# Shaping a nanobody against a bacterial NAD(P)H-dependent oxidoreductase

The surface covered by this nanobody, on a bacterial NAD(P)H-dependent oxidoreductase, consisted of a strand and the helices beside it. It offered exposed backbone, several acidic side chains, and a phenylalanine among small helical residues.

Target sequence: MKITVLVGNPGAKSRTLALAQSLAEAIVSRLGLDDAAVQTIDLADHASELFDWGSATVSAFNTAVAGSDLVLVASPTYKAAYTGMLKAFLDRYDTNGLAGVIAIPVMTGGSPAHMLAPDTTLRPLLVELGASVPTRSLYVMTSQLDGMDAIFSQWLDANERALAGALRIPA

Starting binder: QVQLQESGGGLVQAGGSLRLSCKASGIIFKEYFMTWYRQAPGKERELVALILSLGFALTVDSVKGRFTISRDNVQNTVYLEMNNLKPEDTAVYYCNARGLVSGANYWGQGTQVTVSS

Predicted complex (target, then binder):
């Protein structure tokens, strides 16, 4: 099983990156996926190449995401939505370019006013690209990051069955 | 101290094969994607093949079907298998390591590949 953590934060080594990596670890542990291969792609480190359609590096990242069984797609909340940088990366796919991928939208923000941003903005984008999004999206306020283990446990309790079913994991 | 050490270059006749190796030390290898570049005399350095930490690979069209990139994350080594070599493949081949989640960028010193008629 191949799992990719894709992070669309403009700043490298962001709190959004840390959250998404920790969620991937929590999923691996909860679902018993000890032999899953996990990789992280932090778009901040490659921002200058995102609009270069000839970039071999960004093209390889596109292929790696599309070839994953599970992708955590993570963004801070900018203007009630995902970042333009994440959109620039995702715009490189054709329609159905993520067919066969199971995706989890993950967003961080500073206000409960945007708690539905992942489901109203990022989920529709991923579905347009052909991904399956079997779980609720995860929105975590930056003030809650010290307690994220409890947040992950509660999210997994609610979503574990749907996620395991989509990934074809025996119970 | 980060080191990338290429080996396996040499002189080979057209139609022959070579396997290049690049051993990495001083990095957490699985956190890096690895790239082979080449530079022919009088030309700019060009990307040949790239491989991510989980084995997703890309090769450029000019070598597709002839060159294969692979990596061994236990031995911290990336490989370039070069088959059906042509004189236009003659170049210095460079190993490159770039961080997946960092701005780190390291280069080896290169290994010469010479393909004769």
């Amino acid at each position: 099983m191949k799992i990719t953590v894709l992070v669309g934060n403009p700043g490298a080594k962001s709190r959004t990156l840390a959250l998404a990596q920790s969620l991937a670890e929590a999923i691996v542990s909860r679902l018993g996926l000890d032999d899953a291969a996990v990789q992280t792609i932090d778009l901040a480190d490659h921002a200058s190449e995102l609009f270069d359609w000839g970039s071999a590096t960004v093209s390889a990242f596109n292929t790696a995401v599309a070839g994953s069984d599970l992708v955590l797609v993570a963004s801070p909340t900018y203007k009630a939505a995902y970042t333009g940088m994440l959109k620039a990366f995702l715009d490189r796919y054709d329609t159905n370019g993520l067919a066969g991928v199971i995706a989890i939208p993950v967003m961080t923000g500073g206000s409960p006013a945007h708690m539905l941003a992942p489901d109203t903005t990022l989920r529709p984008l991923l579905v347009e690209l052909g991904a399956s999004v079997p779980t609720r999206s995860l929105y975590v306020m930056t003030s809650q990051l010290d307690g994220m283990d409890a947040i992950f446990s509660q999210w997994l309790d609610a979503n574990e069955r749907a996620l395991a079913g989509a990934l074809r994991i025996p119970a | 101290q980060v080191q990338l050490q290429e080996s396996g270059g040499g002189l080979v006749q057209a139609g022959g094969s070579l396997r290049l190796s690049c051993k990495a030390s001083g990095i957490i290898f699985k956190e890096y994607f690895m790239t082979w570049y080449r530079q022919a005399p009088g030309k700019e350095r060009e990307l040949v093949a790239l491989i991510l930490s989980l084995g997703f690979a890309l090769t450029v069209d000019s070598v597709k079907g002839r060159f294969t990139i692979s990596r061994d994350n236990v031995q911290n080594t990336v490989y370039l298998e070069m088959n059906n070599l042509k004189p236009e493949d003659t170049a210095v081949y460079y190993c490159n390591a770039r961080g997946l989640v960092s701005g780190a960028n390291y280069w080896g010193q290169g290994t010469q590949v010479t393909v004769s008629s």

All structures and effects on binding were computed rather than measured. Numbering is sequential along each chain and follows no antibody scheme.

The binder's three loops shared the site: CDR1 met the helices, CDR2 spanned helix and strand, and CDR3 lay along target residues Thr40 to Glu49. Each trial began from the running best, initially the starting binder.

## Trial 1: G99S+L100F

In CDR3, Gly99 grazed target His46, while Leu100 rested on target Phe61 and bonded backbone to backbone with Asp42. The G99S+L100F variant was predicted to lose affinity and was dropped. It could not be placed reliably, so crowding by either larger side chain remained a guess.

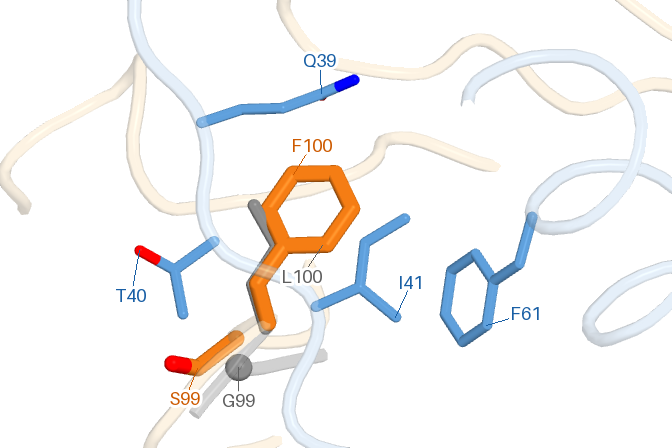
G99S+L100F near target Gln39, Thr40, Ile41 and Phe61, with old side chains gray, new ones orange and target residues blue. Dashes in these pictures mark polar contacts in a single prediction; only those that persist from model to model count as bonds in the text.

## Trial 2: V101S

Val101 of CDR3 lay against target Thr40 and Asp42. In the prediction, V101S seemed to help binding greatly, and it became the running best. Ser101 touched only Thr40, while the backbones of binder Gly99 and Leu100 gained hydrogen bonds to target His46. Removing a branched side chain probably let the loop settle more favorably.

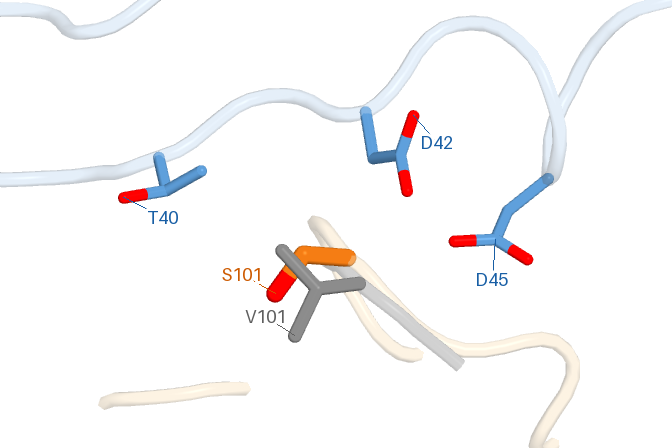
V101S beside target Thr40, Asp42 and Asp45.

## Trial 3: S53T+R98D+L100R

Ser53 of CDR2 hydrogen-bonded to target Gln39. In CDR3, Arg98 bonded to target His46 and formed a salt bridge with Glu49, and Leu100 engaged target Asp42, His46 and Phe61. With these replacements, the modelled hold loosened sharply, and they were discarded. No dependable arrangement emerged. Aspartate may have repelled Glu49, or arginine may have brought charge into a nonpolar contact.

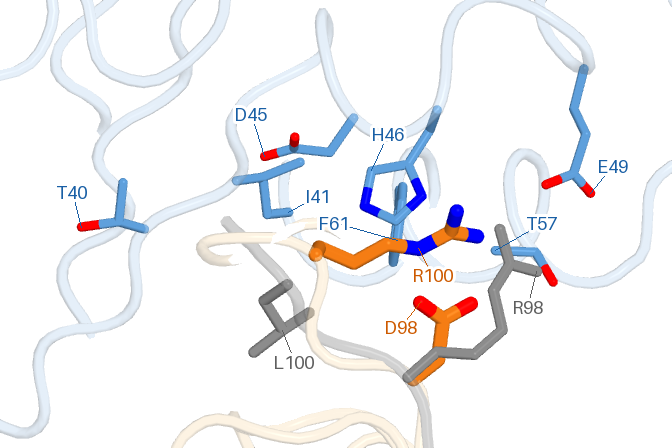
R98D+L100R laid onto the earlier pose, near target His46, Glu49 and Phe61.

## Trial 4: L54W+L58H

In CDR2, Leu54 contacted target Ala37 and Gln39, and Leu58 skimmed target Ala56 and Ala60. The variant lost much predicted affinity and was dropped. Trp54 added target Lys2, Ala64 and a hydrogen bond to Gln39, and His58 leaned on Ala60. However, CDR3 lost its backbone bonds to target His46, suggesting that the added bulk shifted the binder.

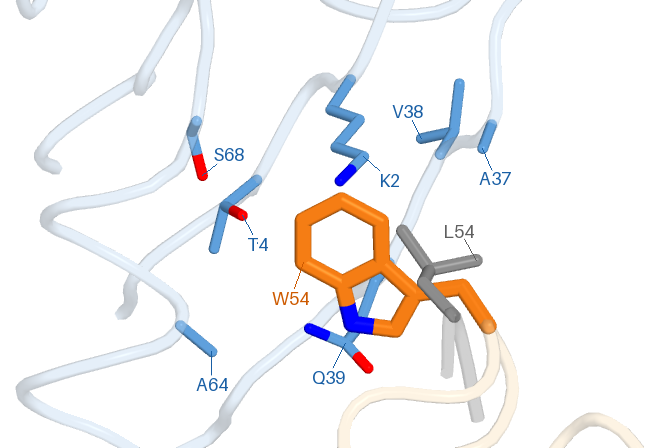
L54W near target Lys2, Ala37, Gln39 and Ala64.

## Trial 5: F33Y+L54E+S101T

Phe33 of CDR1 touched target His46, Thr57 and Phe61, while binder Leu54 and Ser101 lay along the strand. The combination seemed to hurt predicted binding badly and was set aside. Its placement was uncertain. Burying a hydroxyl at 33, adding charge at 54 or restoring branching at 101 could each have contributed.

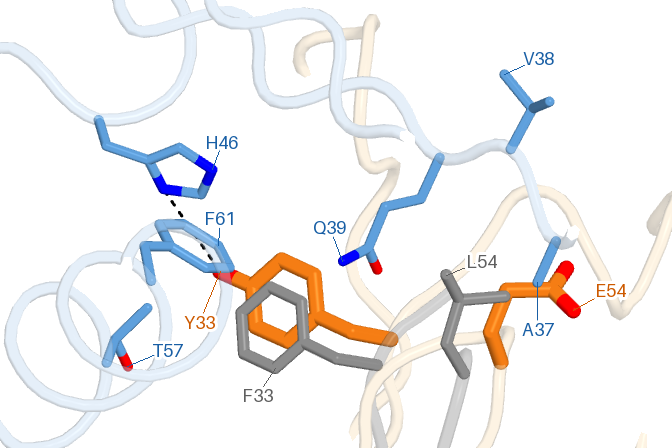
F33Y+L54E near target Ala37, Gln39, His46 and Phe61.

## Trial 6: S53V+L54H

Binder Ser53 bonded to target Gln39, and its neighbor Leu54 covered target Ala37 and Gln39. With S53V+L54H, the predicted hold weakened greatly, so the running best stood. The new contacts could not be trusted. Valine lacks serine's hydroxyl and histidine is more polar than leucine, so either might have suited the strand poorly.

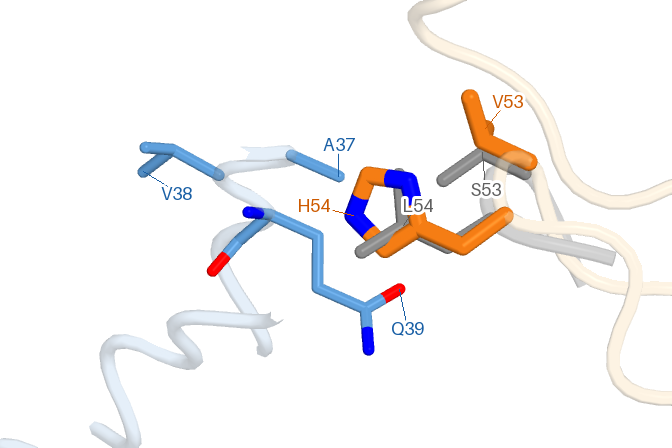
S53V+L54H beside target Ala37, Val38 and Gln39.

## Trial 7: L50W

Leu50 of CDR2 sat against target Ala60. The L50W variant suffered a large predicted loss of affinity and was rejected. No clear binding mode was found. The helix probably lay too close to leave room for tryptophan's double ring.

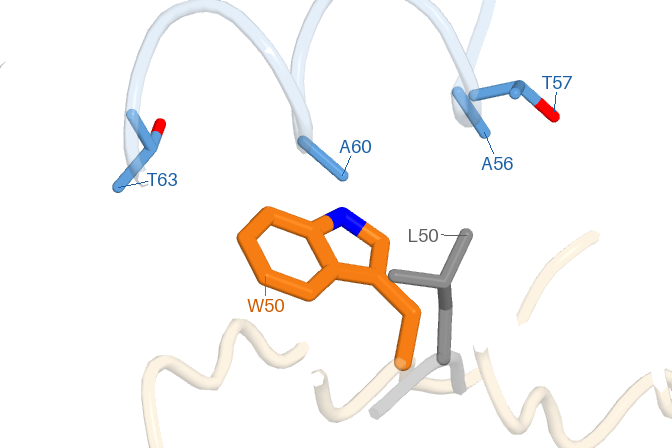
L50W near target Ala56, Thr57, Ala60 and Thr63.

## Trial 8: L50H+L100Y

Binder Leu50 and Leu100 rested on target Ala60 and Phe61, respectively. Replacing both appeared very harmful to computed binding, and the leucines stayed. The complex was too uncertain to interpret, though rigid rings with polar groups may have fitted these nonpolar sites badly.

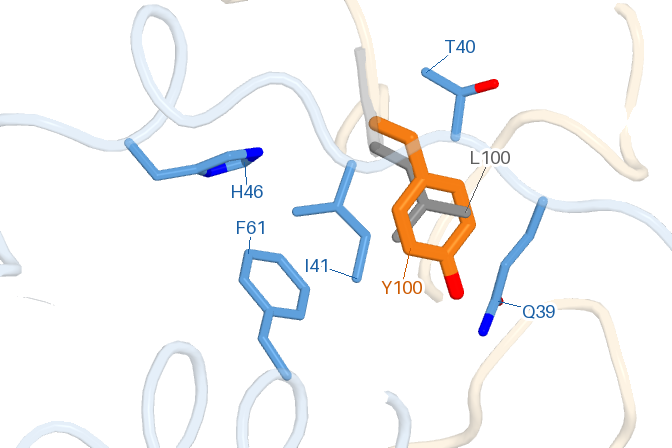
L100Y laid onto the earlier pose, near target Ile41, His46 and Phe61.

## Trial 9: L50F

Binder Leu50, in contact with target Ala60, became phenylalanine. The modelled hold loosened severely, and the replacement was dropped. Again the binder had no reliable position. Since phenylalanine is also nonpolar, size or shape was the likelier problem, consistent with the tryptophan and histidine variants.

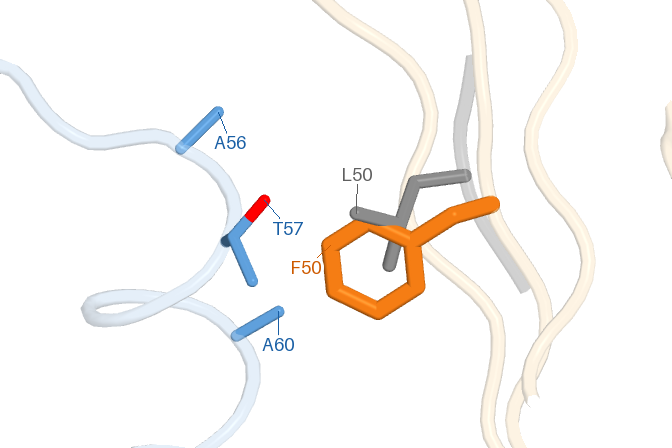
L50F beside target Ala56, Thr57 and Ala60.

## Trial 10: L54F+F56Y

In CDR2, Leu54 met target Ala37 and Gln39, and Phe56 met target Ala60 and Thr63. The variant was predicted to lose much affinity and was not kept. Phe54 also reached target Lys2 and Val38, while Tyr56 retained only Thr63. Wider contact near the strand may have come at the expense of seating on the helix.

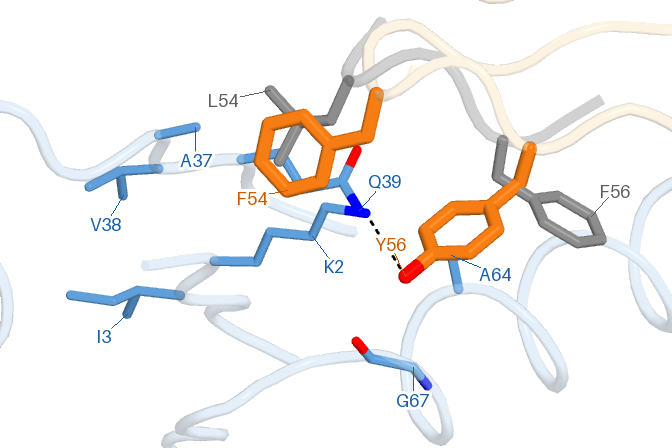
L54F+F56Y near target Lys2, Ala37, Gln39 and Ala64.

## Trial 11: L52F+G99R

Leu52 of CDR2 pressed against target Ala60 and Phe61, and binder Gly99 made a backbone bond to target His46. The pair seemed to damage predicted binding heavily and was discarded. No trustworthy complex resulted. Both replacements added bulk near the center of the site, where space was probably limited.

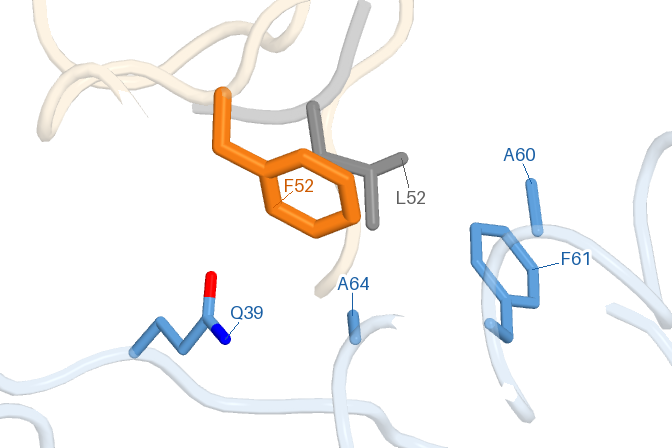
L52F near target Gln39, Ala60, Phe61 and Ala64.

## Trial 12: L100M+G103S

In CDR3, Leu100 touched target Phe61 and bonded to Asp42 and His46, while Gly103 brushed target Asp45. With L100M+G103S, the predicted hold tightened, giving a new running best. Met100 preserved leucine's interactions and added target Ile41, whereas Ser103 remained marginal. Methionine's flexible chain plausibly filled the space better, although neither replacement was tested alone.

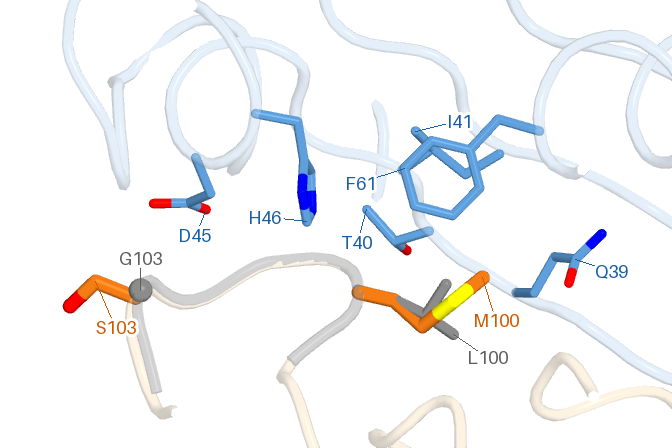
L100M+G103S near target Ile41, Asp45, His46 and Phe61.

## Trial 13: L58K

Binder Leu58 made only glancing contact with target Ala56 and Ala60. The L58K variant kept about the same predicted affinity and was not adopted. Lys58 lay on Ala60 and hydrogen-bonded to target Ser59. Such a bond competes with water, which may explain the lack of benefit.

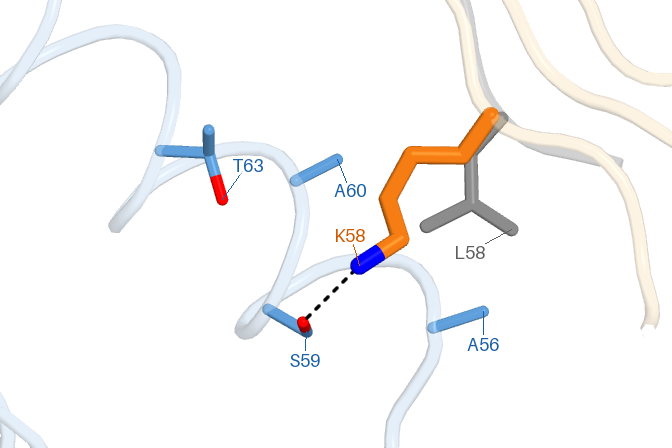
L58K beside target Ala56, Ser59, Ala60 and Thr63.

## Trial 14: F33I+F56I+L58K

Binder Phe33 touched target His46, Thr57 and Phe61. Binder Phe56 covered target Ala60 and Thr63, while binder Leu58 scarcely reached the helix. Together the replacements seemed to help computed binding, and all were carried forward.

Ile33 kept only Phe61, Ile56 added target Ala64, and Lys58 bonded to target Ser59 and Thr63. Binder Arg98 gained a bond to target Thr57, though binder Leu50 left Ala60. Because L58K alone had been neutral, trimming one or both rings probably improved the fit against the helix.

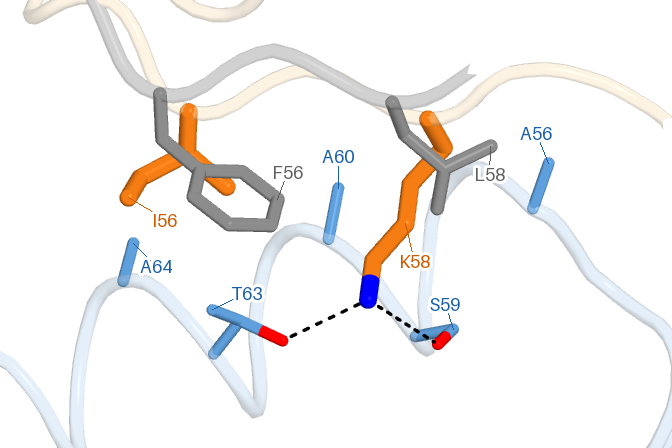
F56I+L58K near target Ser59, Ala60, Thr63 and Ala64.

## Trial 15: I56F+K58V

Binder Ile56 contacted target Ala60, Thr63 and Ala64, and binder Lys58 bonded to target Ser59 and Thr63. With I56F+K58V, the modelled hold loosened, and the running best stood. Phe56 missed Ala64, Val58 touched only Ala60, and binder Arg98 lost its bond to target Thr57. These losses suggested that isoleucine, lysine or both had helped seat the binder.

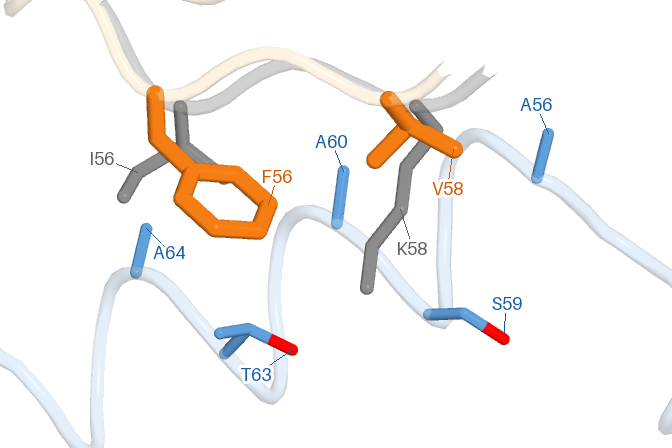
I56F+K58V beside target Ser59, Ala60, Thr63 and Ala64.

## Trial 16: M100L+S101T

Binder Met100 lay among target Gln39, Ile41 and Phe61, and binder Ser101 touched target Thr40. Predicted affinity fell steeply, and the variant was rejected. Leu100 lost Gln39, Ile41 and the backbone bond to target Asp42, while Thr101 pressed on Asp42 as valine had. Branching at 101 may have displaced the loop, but its effect could not be separated from losing methionine.

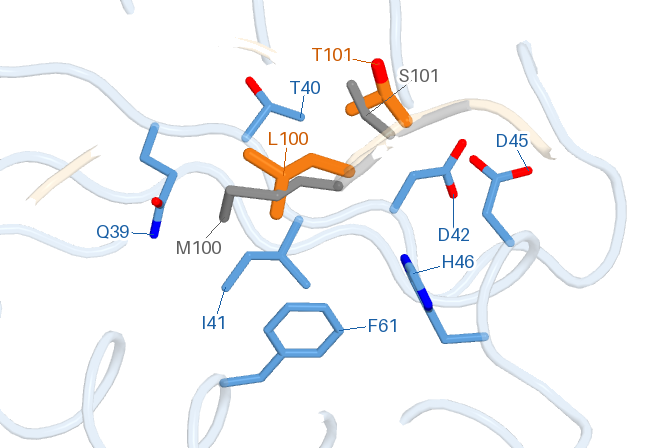
M100L+S101T near target Thr40, Ile41, Asp42 and Phe61.

## The resulting design: F33I+F56I+L58K+L100M+V101S+G103S

The overall best came from trial 14. Its interface was modelled confidently, and it was predicted to bind far better than the starting binder.

Final binder: QVQLQESGGGLVQAGGSLRLSCKASGIIFKEYIMTWYRQAPGKERELVALILSLGIAKTVDSVKGRFTISRDNVQNTVYLEMNNLKPEDTAVYYCNARGMSSSANYWGQGTQVTVSS

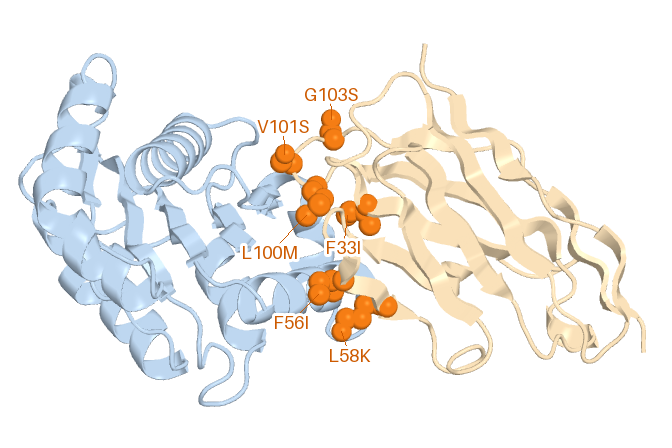
The whole final complex, with the target pale blue, the binder pale orange and side chains that differ from the start as orange spheres.

## What this target wants from a binder

The predictions favored a CDR3 whose backbone could hydrogen-bond to target Asp42, Asp45 and His46. That loop did best with glycine at 99, flexible, nonpolar methionine at 100 and small, unbranched serine at 101, the only replacement to give a gain alone. Binder Arg98 supplied a positive partner for target Glu49.

Around target Ala60 and Phe61, they favored medium-sized aliphatic side chains: isoleucine at binder positions 33 and 56, and leucine at 50 and 52. Binder Leu54 covered the strand, and Lys58 reached the helix's hydroxyl groups, though it brought no gain by itself.

The predictions argued most directly against rings at binder position 50 and valine at 101. Less certainly, because the replacements came in groups, they disfavored rings at 52, 54 and 100, anything larger than glycine at 99, threonine at 101, and negative charge at 54 or 98.